The surface this binder covers is a patch of cysteine-rich loops and short helical stretches on makorin (MKRN), an E3 ubiquitin-protein ligase from Arabidopsis thaliana. The binder is a 95-residue minibinder, and each trial compares a variant with the current lead, the best design so far. All structures and outcomes here come from computational prediction, so real binding may differ.

Target sequence: MSDRILCKFFVHGSCLKGENCEFSHDSKDPPNNVCTFYQKRICLYGSRCRYDHVRAASNLPLSSDSESLDRSISTTPSRHLQQQGDNNDGDKSSNVYCIHPREYPICSFAAAGDCPRGNQCPHMHGDLCNTCGKKCLHPFRPEEREEHTKECEKKQKHIEALKQSQDIECSVCLDRILSKATPGERKFGLLTECDHPFCIQCIRNWRSSAPVSGMDVNSTLRACPICRKLSYFVVPSVVWYSSPEEKKEIIDIYKAKLRSIDCKHFNFGNGNCPFGASCFYKHAYSDGHLEEVVLRHLGSQEGETVITDSIRLSEFLGGLQIF

Starting design: SKVTIVVTVEGDPEELKRIAWSLRSLARAVGLKVEVRIETDGKTITVRVEGSPEEVFWFLMILMILAKKRGAKVTVEIDGEKISYDEWWKRAQEG

On the target, the patch takes in the loop from S171 to D175, a helix bearing Q201, C202, N205 and W206, and much of the stretch from S209 to R228. The starting design, our first lead, cannot be placed on the target with confidence.

Trial 1. Could W58M, in the binder's second helix, boost predicted affinity for the target?

Result: No, it likely reduces binding. Methionine replaces a broad, rigid aromatic ring with a slimmer, flexible chain, which may leave less surface to bury. Neither version docks reliably, though, so contacts cannot confirm that explanation. W58 stays.

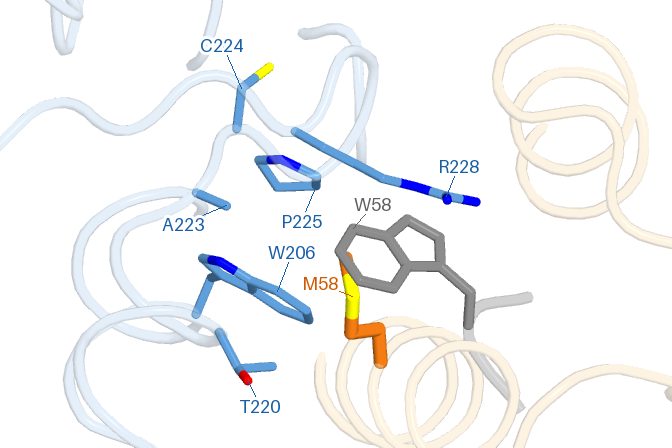
W58M, with the old side chain in gray, the new one in orange, and target residues including W206, T220, P225 and R228 in blue. Throughout, dashed lines are the polar contacts of just the one model drawn; the text goes by what most predictions agree on, which may be fewer bonds.

Trial 2. True or false: I62E, one turn further along helix 2, is predicted to make the binder weaker.

Result: True, it is expected to become weaker. Again, neither design has a trustworthy placement. If this position faces a nonpolar surface, burying glutamate's charge there would be costly. The starting design remains the current lead.

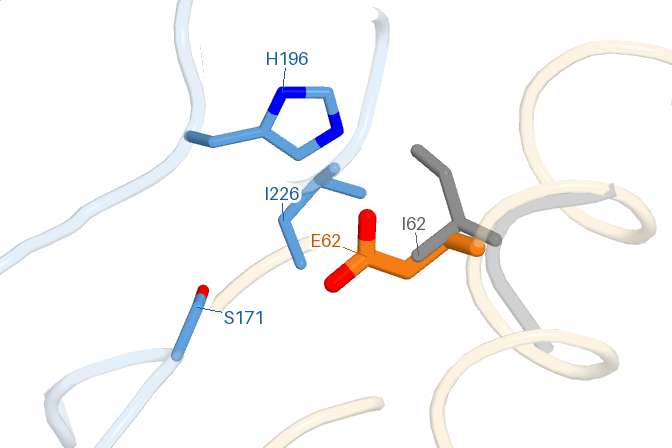
I62E, with the old binder laid onto the new pose and target residues S171, H196 and I226 drawn.

Trial 3. What does I62L, at the same position, do to affinity for the target?

Result: It raises predicted affinity by a wide margin. The binder now settles into a well-defined pose, with L62 resting against the target's V172 and W206. Leucine and isoleucine are isomers, so shape is the likely difference: leucine branches further from the backbone, which suits a helix and may fit this hydrophobic spot better. I62L is carried forward.

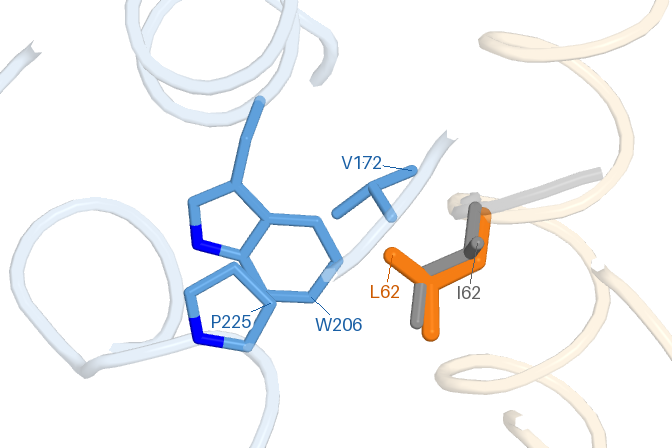
I62L beside target residues V172, W206 and P225.

Trial 4. What would you expect S22F, in helix 1, to do to the strength of binding, if anything?

Result: Probably weaken it, and severely. In the current lead, S22 sits against the target's C173 and hydrogen bonds to its backbone. With phenylalanine, the binder no longer has a dependable pose. The ring cannot make that hydrogen bond and is probably too bulky for so close an approach. S22 stays.

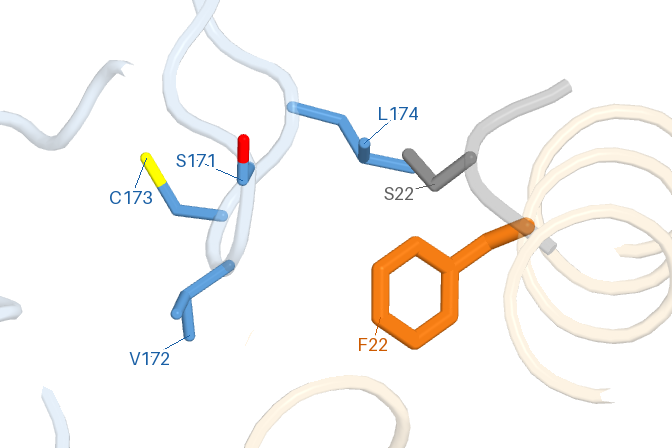
S22F and target residues S171, V172, C173 and L174.

Trial 5. With L62V in helix 2, is predicted binding increased, decreased or unchanged?

Result: Decreased, sharply, in the prediction. Leucine's packing against target V172 and W206 gives way to an uncertain placement. Valine is shorter and, like isoleucine, branches right next to the backbone, so it plausibly fails to fill the same space. The current lead keeps L62.

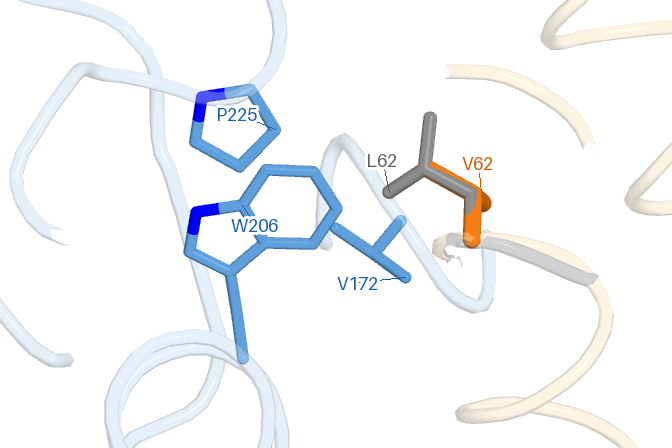
L62V with target residues V172, W206 and P225.

Trial 6. What is the predicted effect of V30T, in helix 1, on binding?

Result: Neutral. V30 only grazes the target's I226, and the similarly sized but more polar threonine grazes P225 and I226. Elsewhere, binder R18 loses its salt bridge to target D175, while binder W21 and S22 lose their packing against L174 and C173. These losses do not show up in the outcome. V30T is not kept.

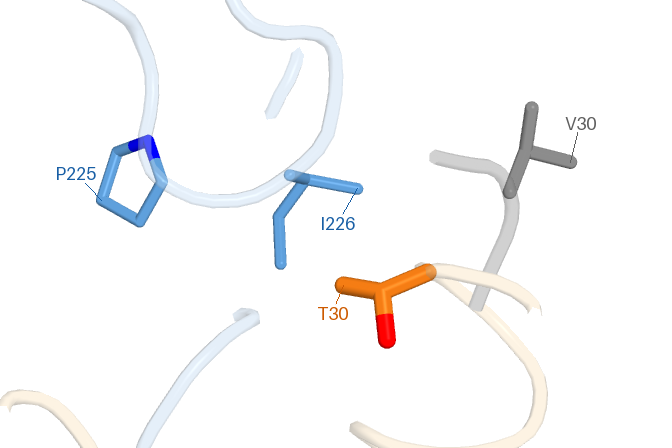
V30T near target residues P225 and I226.

Trial 7. Could M61Q, in helix 2, boost the binder's predicted affinity?

Result: No, binding likely stays level. M61 lies against target W206 and T220. Glutamine keeps the W206 contact and trades T220 for a hydrogen bond to S209, suggesting that this spot tolerates a polar tip. Binder T4 and I5 also pick up contacts with the target's C-terminal end, while binder R18 and E55 lose their salt bridges to D175 and R228. Gains and losses may cancel, and M61 stays.

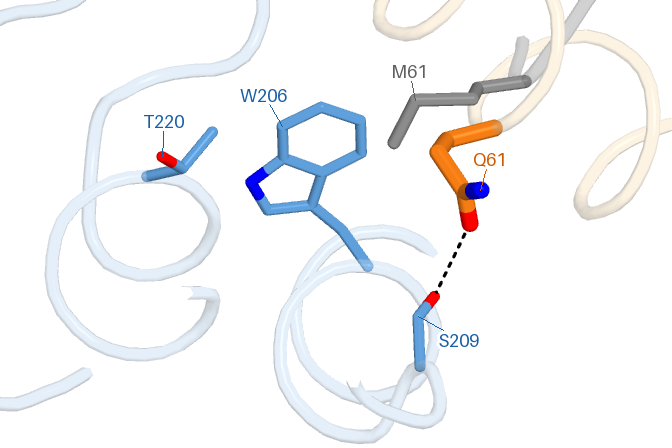
M61Q among target residues W206, S209 and T220.

Trial 8. True or false: L62M, in helix 2, weakens predicted binding.

Result: True, it is predicted to become far weaker. Where leucine nestles against target V172 and W206, methionine leaves the binder without a convincing pose. Being hydrophobic and comfortable in a helix is apparently not enough. Since isoleucine, valine and glutamate also fall short, the site seems to favor leucine's particular forked shape. L62 stays.

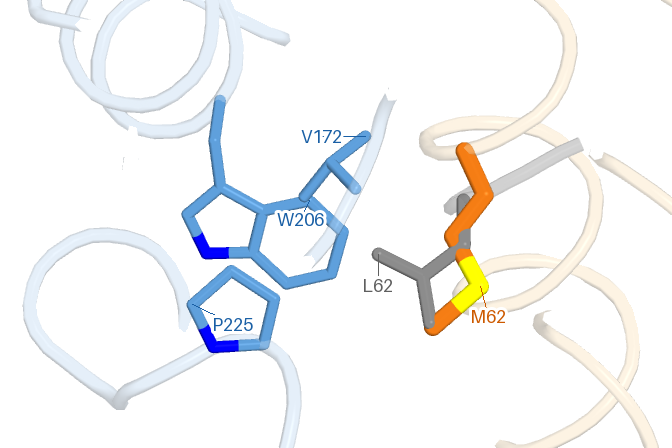
L62M alongside target residues V172, W206 and P225.

Trial 9. What does V30L, in helix 1, do to affinity for the target?

Result: It raises predicted affinity slightly. Valine brushes only the target's I226, whereas the longer leucine brushes P225, I226 and R228. All these contacts are light, which fits a small gain from extra reach at the rim of the interface, something threonine does not offer. V30L joins I62L in the current lead.

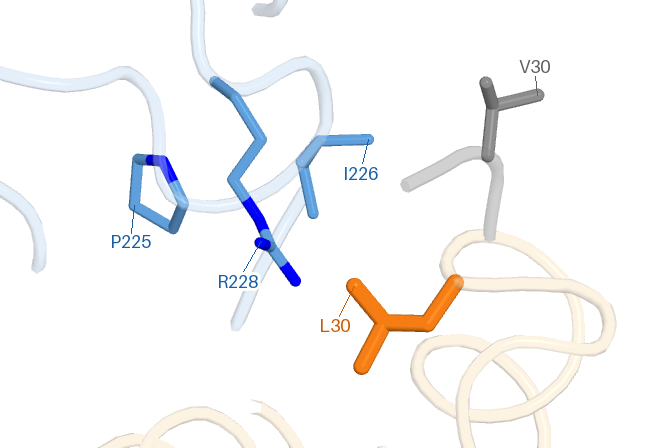
V30L, with the old binder laid onto the new pose, near target residues P225, I226 and R228.

Trial 10. What, if anything, would you expect F57T, in helix 2, to do to binding strength?

Result: Probably nothing much. F57 makes no consistent contact with the target, while threonine meets V212 and M215. Binder M61 also gains packing against target P211 and T220, and binder W88 against V212. The added contacts bring no clear benefit, and the structure does not reveal why. The substitution is set aside.

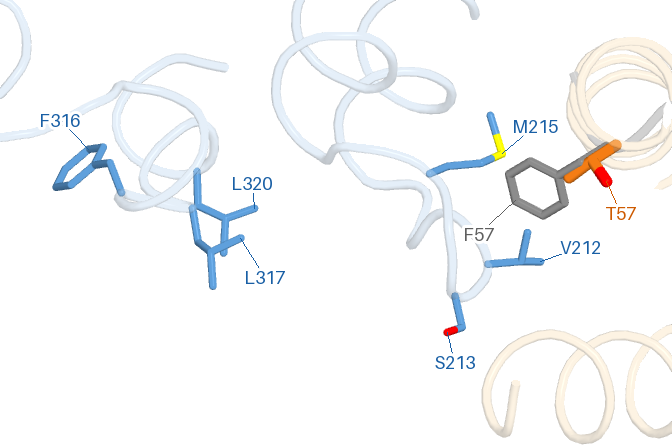
F57T with target residues including V212, S213 and M215.

Trial 11. Taking K69F in helix 2 together with W89T in helix 3, is predicted binding increased, decreased or unchanged?

Result: Decreased, with a large predicted loss. K69 lies against target C173 and forms a salt bridge with D175, though it sits near the like-charged K180. Phenylalanine contacts C173 and Q201 but cannot pair with D175. W89 has no stable target contact in the current lead, and T89 only skims A210.

The whole pose also shifts. Binder W21 leaves target L174 for F323, and binder R24 gains hydrogen bonds to L320 and Q321. Binder R18 loses its salt bridge to D175, and W58 its hydrogen bond to the backbone of target P225. Lost charge pairing is a plausible cause, but the two substitutions cannot be judged separately. Neither is kept.

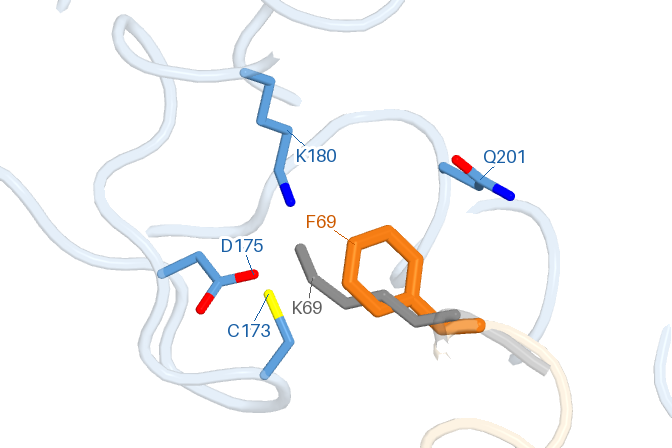
K69F, with the old binder laid onto the new pose, beside target residues C173, D175, K180 and Q201.

Trial 12. What is the predicted effect on binding of E54V plus F57G, both in helix 2?

Result: Positive. Neither original residue touches the target consistently. Now V54 lightly touches target G214 and M215, and G57 does the same with V212 and M215, while binder M61 gains packing against P211, M215 and T220. Removing a charge and a bulky ring may let this largely nonpolar target loop lie closer to the helix. Neither substitution is tested alone, so the credit belongs to the pair, and both enter the current lead.

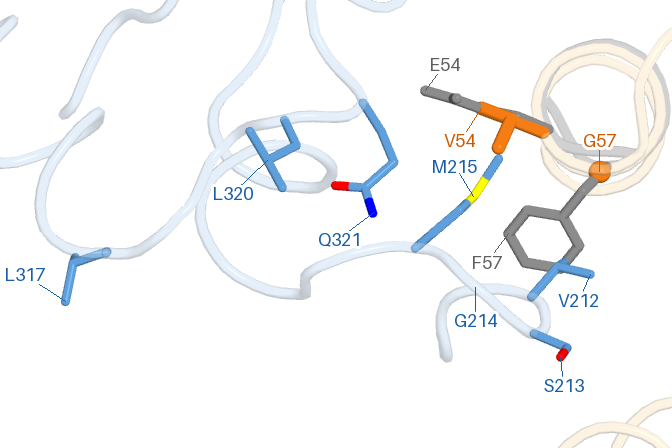
E54V and F57G with target residues including V212, S213, G214 and M215.

Trial 13. Could W21I, in helix 1, boost predicted affinity for the target?

Result: No, binding likely stays about level. Tryptophan leans on target L174, which the smaller isoleucine scarcely reaches. Binder L30 and L62 gain packing against I226 and P225, respectively, and W89 gains a hydrogen bond to the backbone of V212. Binder S22 loses its packing against C173, and target R228 loses both its salt bridge with binder E55 and its unfavorable closeness to binder K33. The changes appear to balance, and W21 stays.

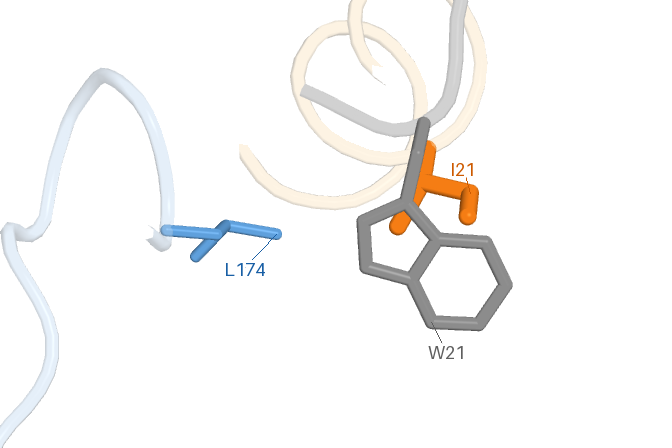
W21I next to target residue L174.

Trial 14. True or false: K69W, in helix 2, is predicted to make the binder weaker.

Result: True, it is expected to become much weaker. In the current lead, K69 contacts target C173 and Q201 and pairs with D175. Tryptophan lies against K180 and Q201 and hydrogen bonds to D175, but it has no charge for a salt bridge. Binder S22 and S25 also lose their packing against C173 and L174. Both variants with an aromatic residue here fare badly, suggesting that a slim, positive side chain suits the site despite the nearby K180. K69 stays.

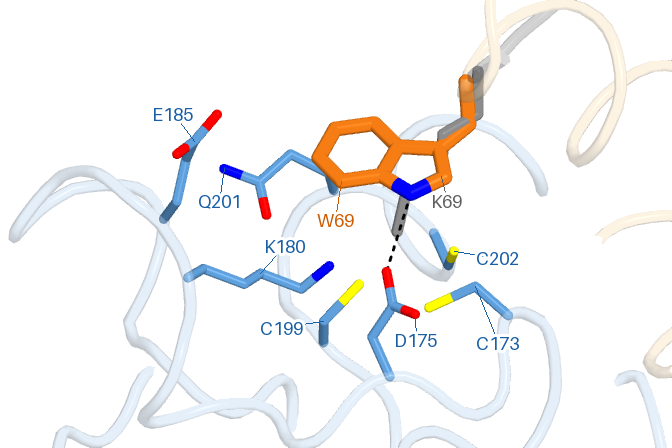
K69W with target residues including C173, D175, K180 and Q201.

The best design overall is the one from trial 12, carrying V30L, E54V, F57G and I62L. It ranks far above the starting design, and its interface is predicted with confidence.

Final design: SKVTIVVTVEGDPEELKRIAWSLRSLARALGLKVEVRIETDGKTITVRVEGSPVEVGWFLMLLMILAKKRGAKVTVEIDGEKISYDEWWKRAQEG

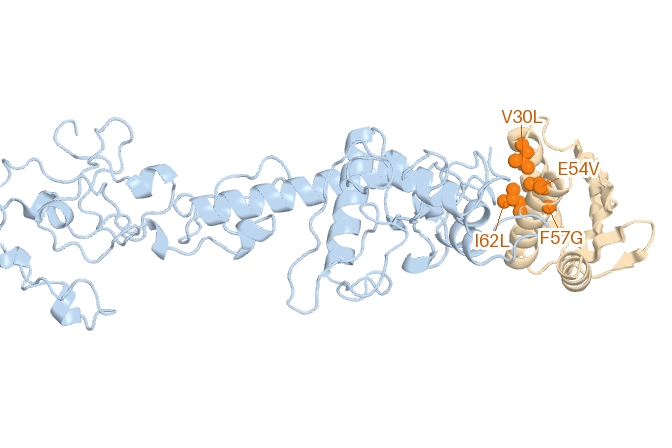
The whole final complex, with the target in pale blue, the binder in pale orange and the side chains that differ from the start as orange spheres.

So what does this target want from a binder? The predictions favor a hydrophobic helix face built around the target's W206, supplied here by binder W58, M61, L62 and I65. Position 62 is especially selective, preferring leucine over isoleucine, valine, methionine and glutamate. Position 58 favors tryptophan over methionine, and in the final model its ring spans several target residues and hydrogen bonds to the backbone of P225. Position 61 accepts either methionine or glutamine.

Along the target loop from C173 to D175, the predictions favor a small hydrogen-bonding serine at binder position 22 and a lysine at 69 to pair with D175. Bulky aromatics are best avoided at both. The rim is more forgiving: position 21 takes tryptophan or isoleucine, leucine helps slightly at 30, and valine at 54 together with glycine at 57 is favored beside the target loop from V212 to M215.